# Antibody variants against a DUF306 domain-containing protein

A loop methionine, flanked by a leucine and an alanine, lay at the heart of the modelled site on the target, a DUF306 domain-containing protein from Actinomycetes. None of the antibody Fv designs described here was made or assayed, so all structures and binding effects are predictions.

Target sequence: MSTPARTDVVGRWLPEGGPPRAFLELRDNGDLAGHDGCNRFGGQQWSLDGKKVVTSGARVSTLMACPDVDTWLGQATTFVWDDGHLRAVGPDGTDLGVLLTDPD

Starting Fv: VH: QVQLVQSGAEVKKPGSSVKVSCKASGGSFSPFEYSWVRQAPGQGLEYLGWIDAEDGFTKYNEKFKGRVTITADKSTSTAYMELSSLRSEDTAVYYCARGLFAVWEGDARDYWGQGTMVTVSS VL: DVVMTQSPLSLPVTLGQPASISCRSSQSLLVSYVGNVLYWFQQRPGQSPRRLIYKVSNLVSGVPDRFSGSGSGTDFTLKISRVEAEDVGVYYCMQTLNERFTFGQGTKLEIK

Predicted starting complex, target first:
Amino acid sequence: MSTPARTDVVGRWLPEGGPPRAFLELRDNGDLAGHDGCNRFGGQQWSLDGKKVVTSGARVSTLMACPDVDTWLGQATTFVWDDGHLRAVGPDGTDLGVLLTDPD
Amino acid sequence: QVQLVQSGAEVKKPGSSVKVSCKASGGSFSPFEYSWVRQAPGQGLEYLGWIDAEDGFTKYNEKFKGRVTITADKSTSTAYMELSSLRSEDTAVYYCARGLFAVWEGDARDYWGQGTMVTVSS
Amino acid sequence: DVVMTQSPLSLPVTLGQPASISCRSSQSLLVSYVGNVLYWFQQRPGQSPRRLIYKVSNLVSGVPDRFSGSGSGTDFTLKISRVEAEDVGVYYCMQTLNERFTFGQGTKLEIK
């Protein structure tokens, strides 16, 4: 299993299966931003440690509630490279879901 | 500091439409959300809807049954609210606001326009 | 539709005394991983509104610490420990469930 290069992970990532509007953006300057389908989030930095995209800094976000939206992306603290995809992992180590590259 | 500047007061006849502008200056326009809130004379605050200036997503108060349209123009840093089929009870001050959902950019401060008085009279 | 009900609607207070404003929602505002989506606003006479408190109890920067908020679920309270002349105005609670927001009716605070 190859370790990803930084250029492999920089970009916009979409949660597999939705929700609409959700995305993760890993910026070349090290900024992390996104939308969980309900709330925008950001204010964090990211770095690559082997296959792990690790996050640091305090998360900031909008504070809406969307009971009909599965906002699992907003809970992720780590993303693990898996052959062209990212697996989102929560603070307790739980697999949350899969992210696919945004073709656009 | 971002400032929201709204278009001037309007006097309208029943059945017509009004479009109020809200220009953001002194800061970024996107990726913030812009909300529209009105206040009839001597009355409380009532929301109309909001727009995400980045992706154009809108959400409206269903009370207005499609009479309200909210848009944003990134190139001019301006949000708009259009209210159609005006009635006398639509007489109110119309405010635009940014940041009503809190903590975006680590700052919980909201920003409000000065308000636009819309008077609907025959 | 989530209805926000405030009481009292009119609140005359002696300068320096405490004030308390109740807000009740028709649905629970407690949401997993977010908390309670409840906010407090102040509108001074002749001014645009401003937010005082976000997510029940968190003061916006620059808001005096004599303001505090509490509550959970459907019942929320805004308190002013010692009312000052500058606190005259109308206070609104607001909720943000379902990507919408609605305000309470407002509570007009006046100095006796």

Numbering runs sequentially along each chain and follows no antibody scheme. H: and L: mark the binder's heavy and light chains, and residues without a prefix belong to the target.

In the starting model, Met64 lay against H:Trp50, H:Phe101 and L:Glu99, while the backbone of its neighbours Leu63 and Ala65 formed hydrogen bonds with the antibody. Arg21 and Arg40 faced the acidic CDR-H2. Each design was compared with its parent, the best design up to that point.

## H:V103I

H:Val103 in CDR-H3, which rested against Leu63, was lengthened to isoleucine. The replacement was predicted to be harmless but no real help, and the parent was kept. Isoleucine still touched Leu63 and made a backbone hydrogen bond with Ser61, while H:Glu105 reached Val60. These additions apparently counted for little.

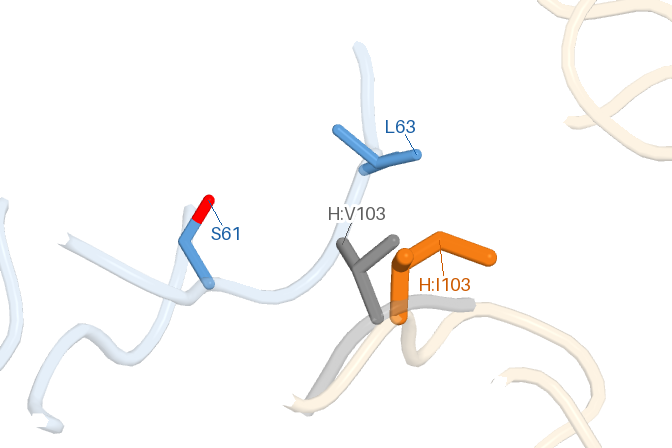
H:V103I beside Ser61 and Leu63, with the old side chain in gray, the new one in orange and target residues in blue. The close-ups each come from a single predicted structure, whose polar contacts are dashed; the text counts only contacts that most of the models share.

## H:F57E and H:W104V

H:Phe57 in CDR-H2, which lay against Arg21, became glutamate, and H:Trp104 in CDR-H3, which covered Arg40 and Thr62, became valine. Predicted binding was weaker. The complex could not be modelled with confidence. Aromatic rings offer arginines a broad, electron-rich face, so either loss could have been responsible.

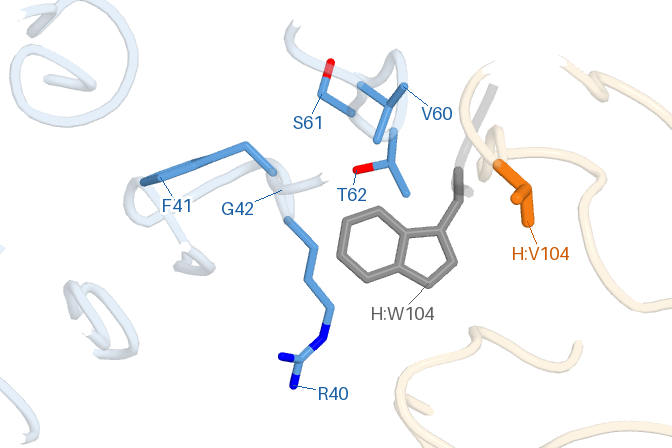
H:W104V laid onto the parent's pose, near Arg40, Phe41, Val60, Ser61 and Thr62.

## H:E33H and H:D52Y

Histidine replaced H:Glu33 in CDR-H1, which only grazed Thr62, and tyrosine replaced H:Asp52 in CDR-H2, which formed salt bridges with Arg21 and Arg40. This design scored below the parent. Both new rings met Arg40, and the histidine also touched Thr62. However, the aspartate's salt bridges were gone, H:Asp55 lost Arg21, and H:Pro31 and H:Glu54 left Arg40. Packing probably could not make up for removing negative charge beside the arginines.

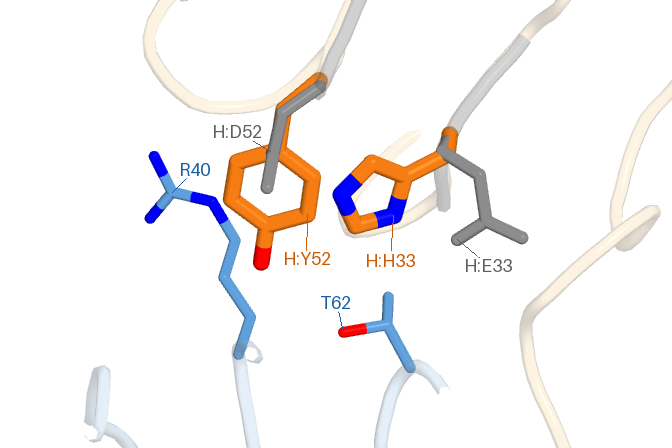
H:D52Y and H:E33H near Arg40 and Thr62, with the parent laid onto the new pose.

## H:D52L and L:V37I

The salt-bridging H:Asp52 became leucine, while L:Val37 in CDR-L1, which touched Ala65, became isoleucine. Computed binding went up, and this design became the parent.

L:Ile37 reached Leu63 as well as Ala65, and L:Tyr33 gained a hydrogen bond to Asp70 and contact with Thr71. H:Leu52 merely leaned on Arg40, H:Asp55 lost Arg21, and H:Glu54 turned from Arg40 to Arg27. Better nonpolar packing in the light chain may have outweighed the lost charge pairing, though this design alone could not separate the replacements.

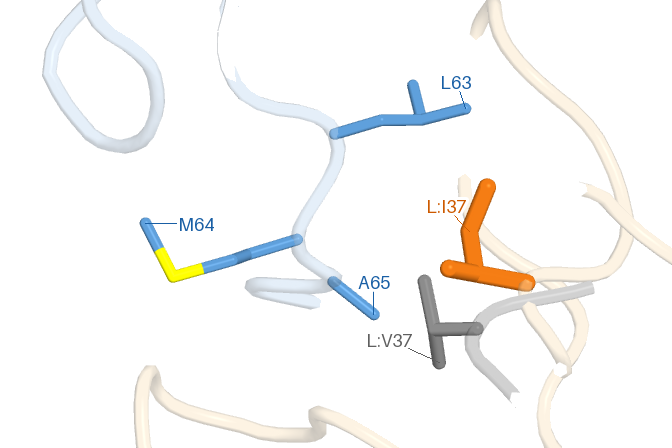
L:V37I beside Leu63, Met64 and Ala65.

## H:V103I and L:N98G

H:Val103, now bonded to the Ser61 backbone as well as touching Leu63, became isoleucine. L:Asn98 in CDR-L3, whose backbone paired with that of Ala65, became glycine. By the model, the design was less likely to bind. Both positions kept their contacts, although H:Pro31 lost a backbone hydrogen bond to Arg40. Since the isoleucine had been neutral earlier, a plausible cause was glycine loosening CDR-L3.

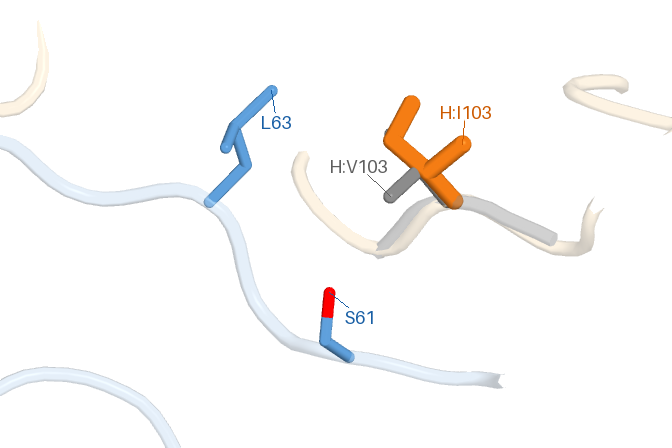
H:V103I with Ser61 and Leu63.

## H:E33D

In this parent H:Glu33 formed a salt bridge with Arg40, and it was shortened to aspartate. Predicted binding was far weaker, and no reliable pose emerged. The charge was unchanged, which suggested that the carboxylate needed the full reach of glutamate.

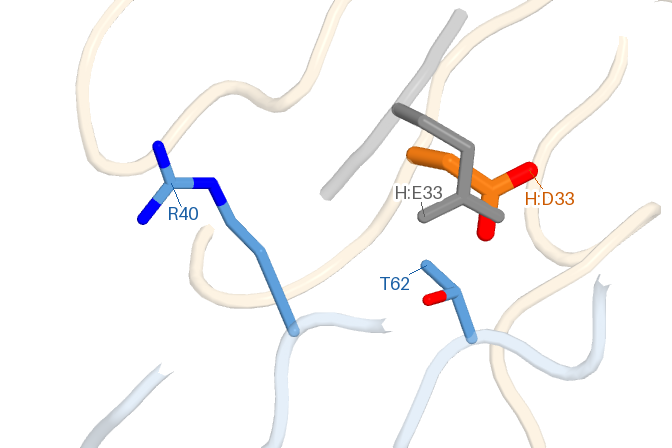
H:E33D near Arg40 and Thr62.

## H:E33D and L:E99Q

The same shortening beside Arg40 was combined with glutamine in place of L:Glu99, a CDR-L3 residue that paired with Arg21 and lay against Met64 and Cys66. The design scored far below the parent, and its placement on the target was uncertain. Glutamine cannot form a salt bridge, but H:E33D alone had already caused a large drop, so the glutamine's share remained unknown.

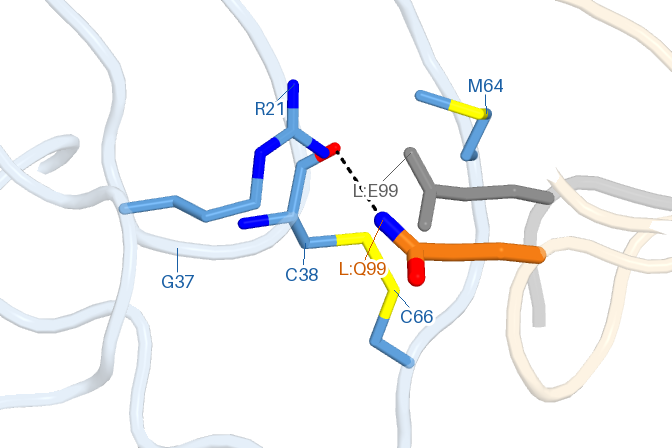
L:E99Q among Arg21, Gly37, Cys38, Met64 and Cys66.

## H:F101Y

H:Phe101 in CDR-H3 sat against Thr62 and Met64 and shared a backbone hydrogen bond with Leu63. Its replacement by tyrosine was predicted to be very harmful. There was no trustworthy pose to inspect, but the added hydroxyl may have lacked room or a polar partner.

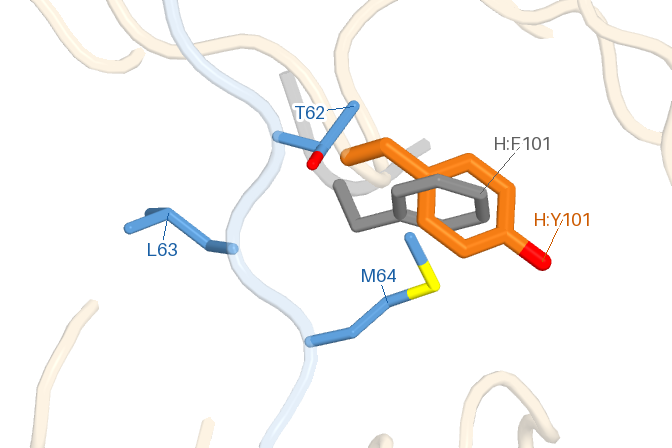
H:F101Y beside Thr62, Leu63 and Met64.

## L:I37V

L:Ile37, in contact with Leu63 and Ala65, was returned to valine. Computed binding went down sharply, and the model found no convincing arrangement. This single change pointed to the isoleucine as the helpful half of the earlier pair, probably because its extra carbon reached Leu63.

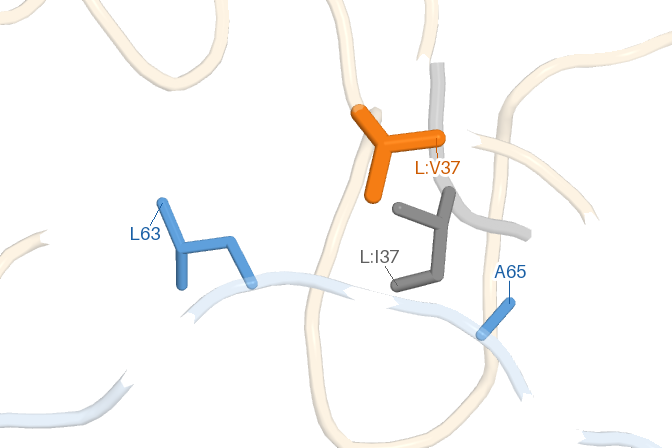
L:I37V with Leu63 and Ala65.

## H:L52D

H:Leu52, which leaned on Arg40, was returned to aspartate. Predicted binding was stronger, and this design, differing from the start only by L:V37I, became the parent. H:Asp52 and H:Asp55 both formed salt bridges with Arg40, and H:Glu54 left Arg27 to lie against Arg40 again. An acidic cluster apparently suited that arginine better than a nonpolar neighbour did.

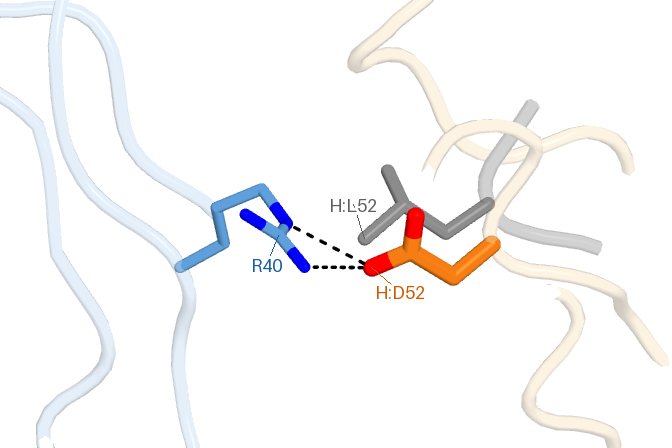
H:L52D next to Arg40.

## H:F101W

H:Phe101, still against Thr62 and Met64 and bonded to Leu63, was enlarged to tryptophan. By the model, this design was much less likely to bind. The indole kept the packing, but the backbone hydrogen bond with Leu63 disappeared. The larger ring probably pushed the main chains apart.

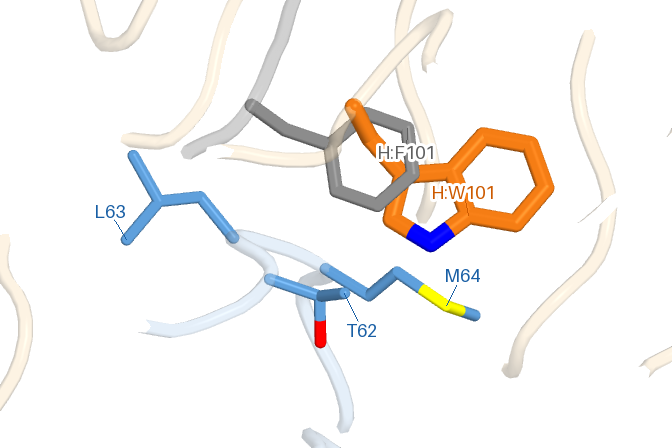
H:F101W with Thr62, Leu63 and Met64.

## H:F57S and L:K55F

H:Phe57, beside Arg21, became serine, and L:Lys55 in CDR-L2, which lay along Leu63, became phenylalanine. The pair was predicted to be very harmful. With no dependable pose, the cause stayed open: serine may have left Arg21 uncovered, or a rigid ring may have fitted poorly where the flexible lysine had been.

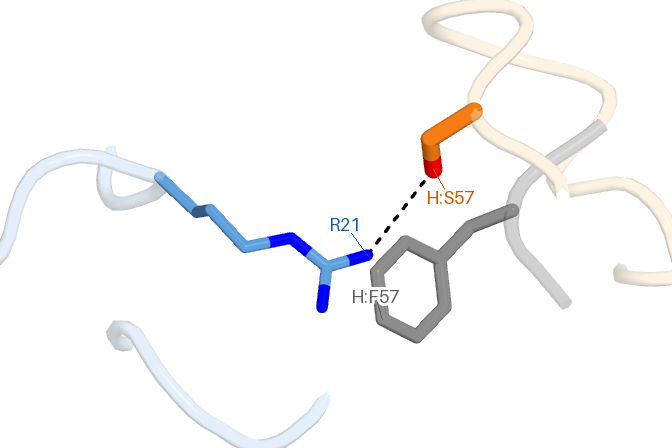
H:F57S next to Arg21.

## H:F101D and L:Y33K

Aspartate replaced H:Phe101 at Thr62 and Met64. Lysine replaced L:Tyr33 in CDR-L1, which hydrogen-bonded to Asp70 and touched Thr71, Trp72 and Gln75. Computed binding went down steeply.

The aspartate kept the phenylalanine's partners, including the Leu63 backbone, but the lysine made no lasting contact. L:Thr96 lost its Met64 packing and a hydrogen bond to Ala65, and L:Leu97 left Ala65. Placing a charge against methionine and removing the tyrosine's broad contact could both have contributed.

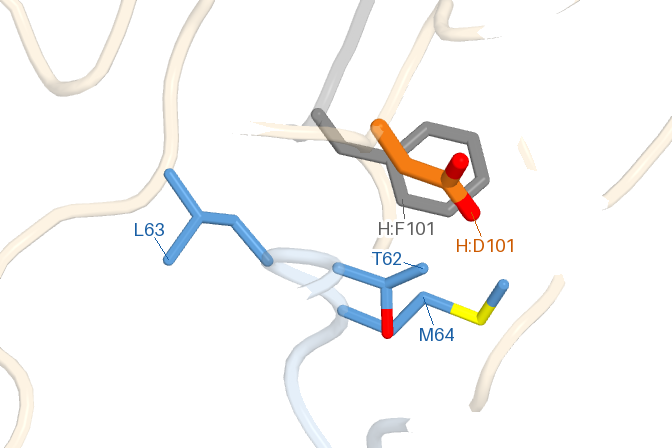
H:F101D near Thr62, Leu63 and Met64.

## L:E99W

L:Glu99, paired with Arg21 and lying against Met64 and Cys66, became tryptophan. The design scored below the parent. The indole kept Met64 and Cys66 and added Cys38 and Val69, but the salt bridge was gone, as were hydrogen bonds from L:Tyr33 to Asp70 and L:Thr96 to Ala65. The wider packing seemed a poor trade for these polar interactions.

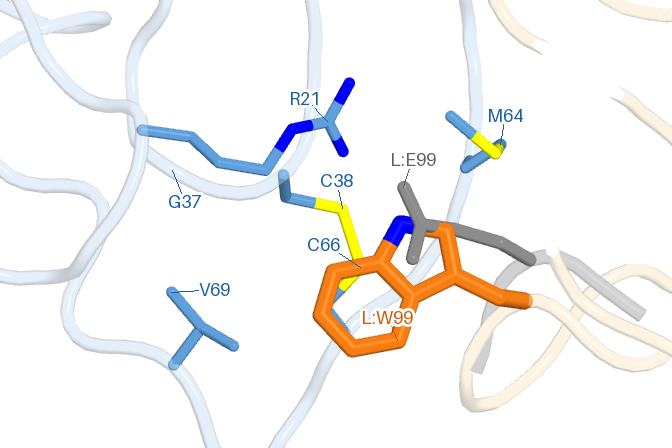
L:E99W among Arg21, Cys38, Met64, Cys66 and Val69.

## L:Y33S and L:N98M

L:Tyr33, which engaged Asp70, Thr71, Trp72 and Gln75, became serine, and L:Asn98, backbone-bonded to Ala65, became methionine. Predicted binding was much weaker. Methionine kept the backbone bond and reached Pro67, but serine found no stable partner, and L:Thr96 and L:Leu97 lost interactions with Ala65. The resemblance to the L:Y33K design suggested that the tyrosine mattered, although it was never replaced alone.

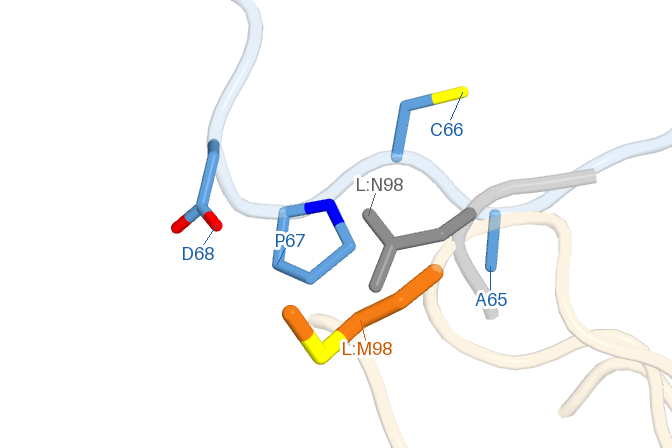
L:N98M beside Ala65, Cys66, Pro67 and Asp68.

## H:V103I and L:V31F

H:Val103, at Ser61 and Leu63, again became isoleucine, and L:Val31 in CDR-L1, which touched Ala65 and Pro67, became phenylalanine. The pair was predicted to be helpful, and both replacements passed into the new parent.

Each position kept its partners. H:Trp104 gained Ser61 and L:Thr96 shifted a hydrogen bond from the Ala65 backbone to that of Leu63, while L:Tyr33 lost Asp70 and L:Ile37 lost Ala65. Aromatic rings pack well on proline, so phenylalanine was a plausible source of the gain, but it was not tried alone.

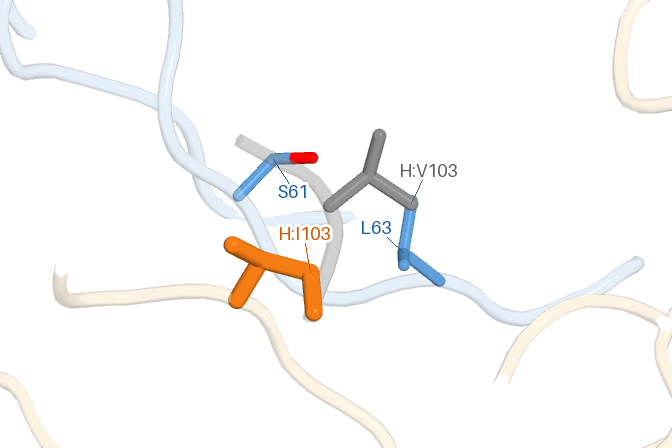
H:V103I against Ser61 and Leu63.

## H:F57P and L:T96I

Proline replaced H:Phe57 at Arg21, and isoleucine replaced L:Thr96 in CDR-L3, which hydrogen-bonded to the backbone of Leu63 and Ala65. The design scored far below the parent. Isoleucine kept the main-chain bond with Ala65 and touched Met64, but had no hydroxyl for Leu63. Proline made no persistent contact, H:Asp52 and H:Asp55 lost their salt bridges with Arg21, and H:Pro31 left Arg40. A distorted CDR-H2 and the missing hydroxyl may both have played a part.

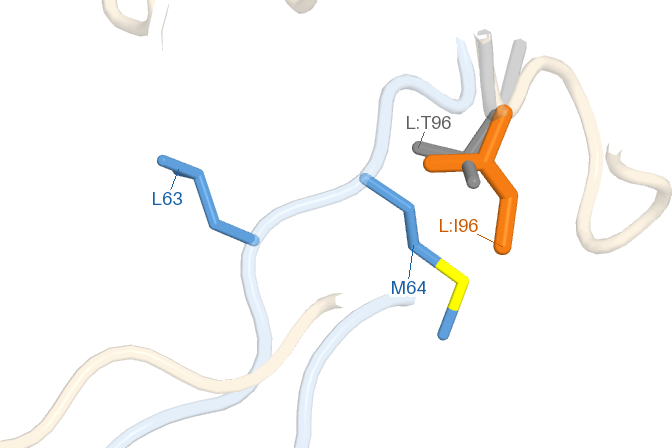
L:T96I beside Leu63 and Met64.

## H:F57W and L:K55F

H:Phe57, against Arg21, became tryptophan, and L:Lys55, against Leu63, became phenylalanine. By the model, the design was far less likely to bind. Both rings kept those partners, but the backbone pairing of CDR-H3 slipped: Leu63 bonded to H:Ile103 instead of H:Phe101, and Ser61 to H:Glu105 instead of H:Ile103. Added bulk at either position may have forced this change of register.

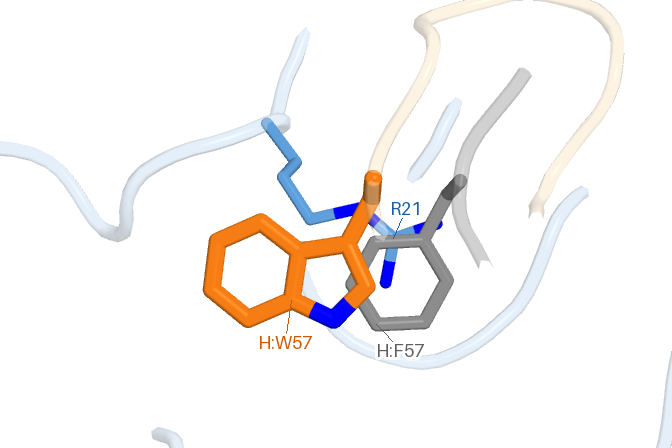
H:F57W next to Arg21.

## L:V37I, H:V103I and L:V31F together

The best design overall carried these three replacements. Its predicted binding was far stronger than that of the start, and its interface was modelled with confidence.

Final Fv: VH: QVQLVQSGAEVKKPGSSVKVSCKASGGSFSPFEYSWVRQAPGQGLEYLGWIDAEDGFTKYNEKFKGRVTITADKSTSTAYMELSSLRSEDTAVYYCARGLFAIWEGDARDYWGQGTMVTVSS VL: DVVMTQSPLSLPVTLGQPASISCRSSQSLLFSYVGNILYWFQQRPGQSPRRLIYKVSNLVSGVPDRFSGSGSGTDFTLKISRVEAEDVGVYYCMQTLNERFTFGQGTKLEIK

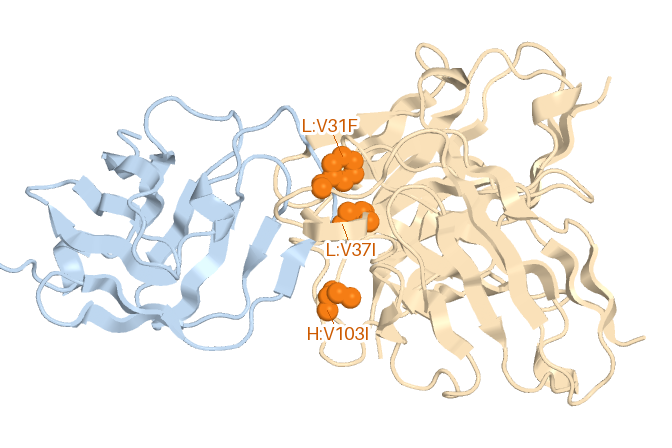
The whole final complex, with the target in pale blue, the binder in pale orange and side chains that differ from the start as orange spheres.

## What the target wanted from a binder

The predictions favored a binder that paired with the backbone from Ser61 to Ala65 and enclosed the side chains in closely fitting, mostly nonpolar groups. H:Phe101, H:Ile103, L:Thr96 and L:Asn98 supplied main-chain hydrogen bonds, joined by the hydroxyls of L:Tyr39 and L:Thr96. Beside Met64, H:Phe101 was preferred to both tyrosine and tryptophan. Leu63 was better served by L:Ile37 than by valine, and the best design set L:Phe31 against Ala65 and Pro67.

Around that core, the predictions favored acidic and aromatic partners for Arg21 and Arg40, with H:Asp52, H:Asp55 and L:Glu99 providing charge and H:Phe57 and H:Trp104 providing rings. They also favored keeping the full length of H:Glu33 and, less certainly, L:Tyr33 and L:Lys55, which were changed only in pairs. They argued against removing acids near the arginines, stripping aromatic contacts, and adding bulk that disturbed the CDR-H3 backbone pairing, even when the new side chain still touched the target.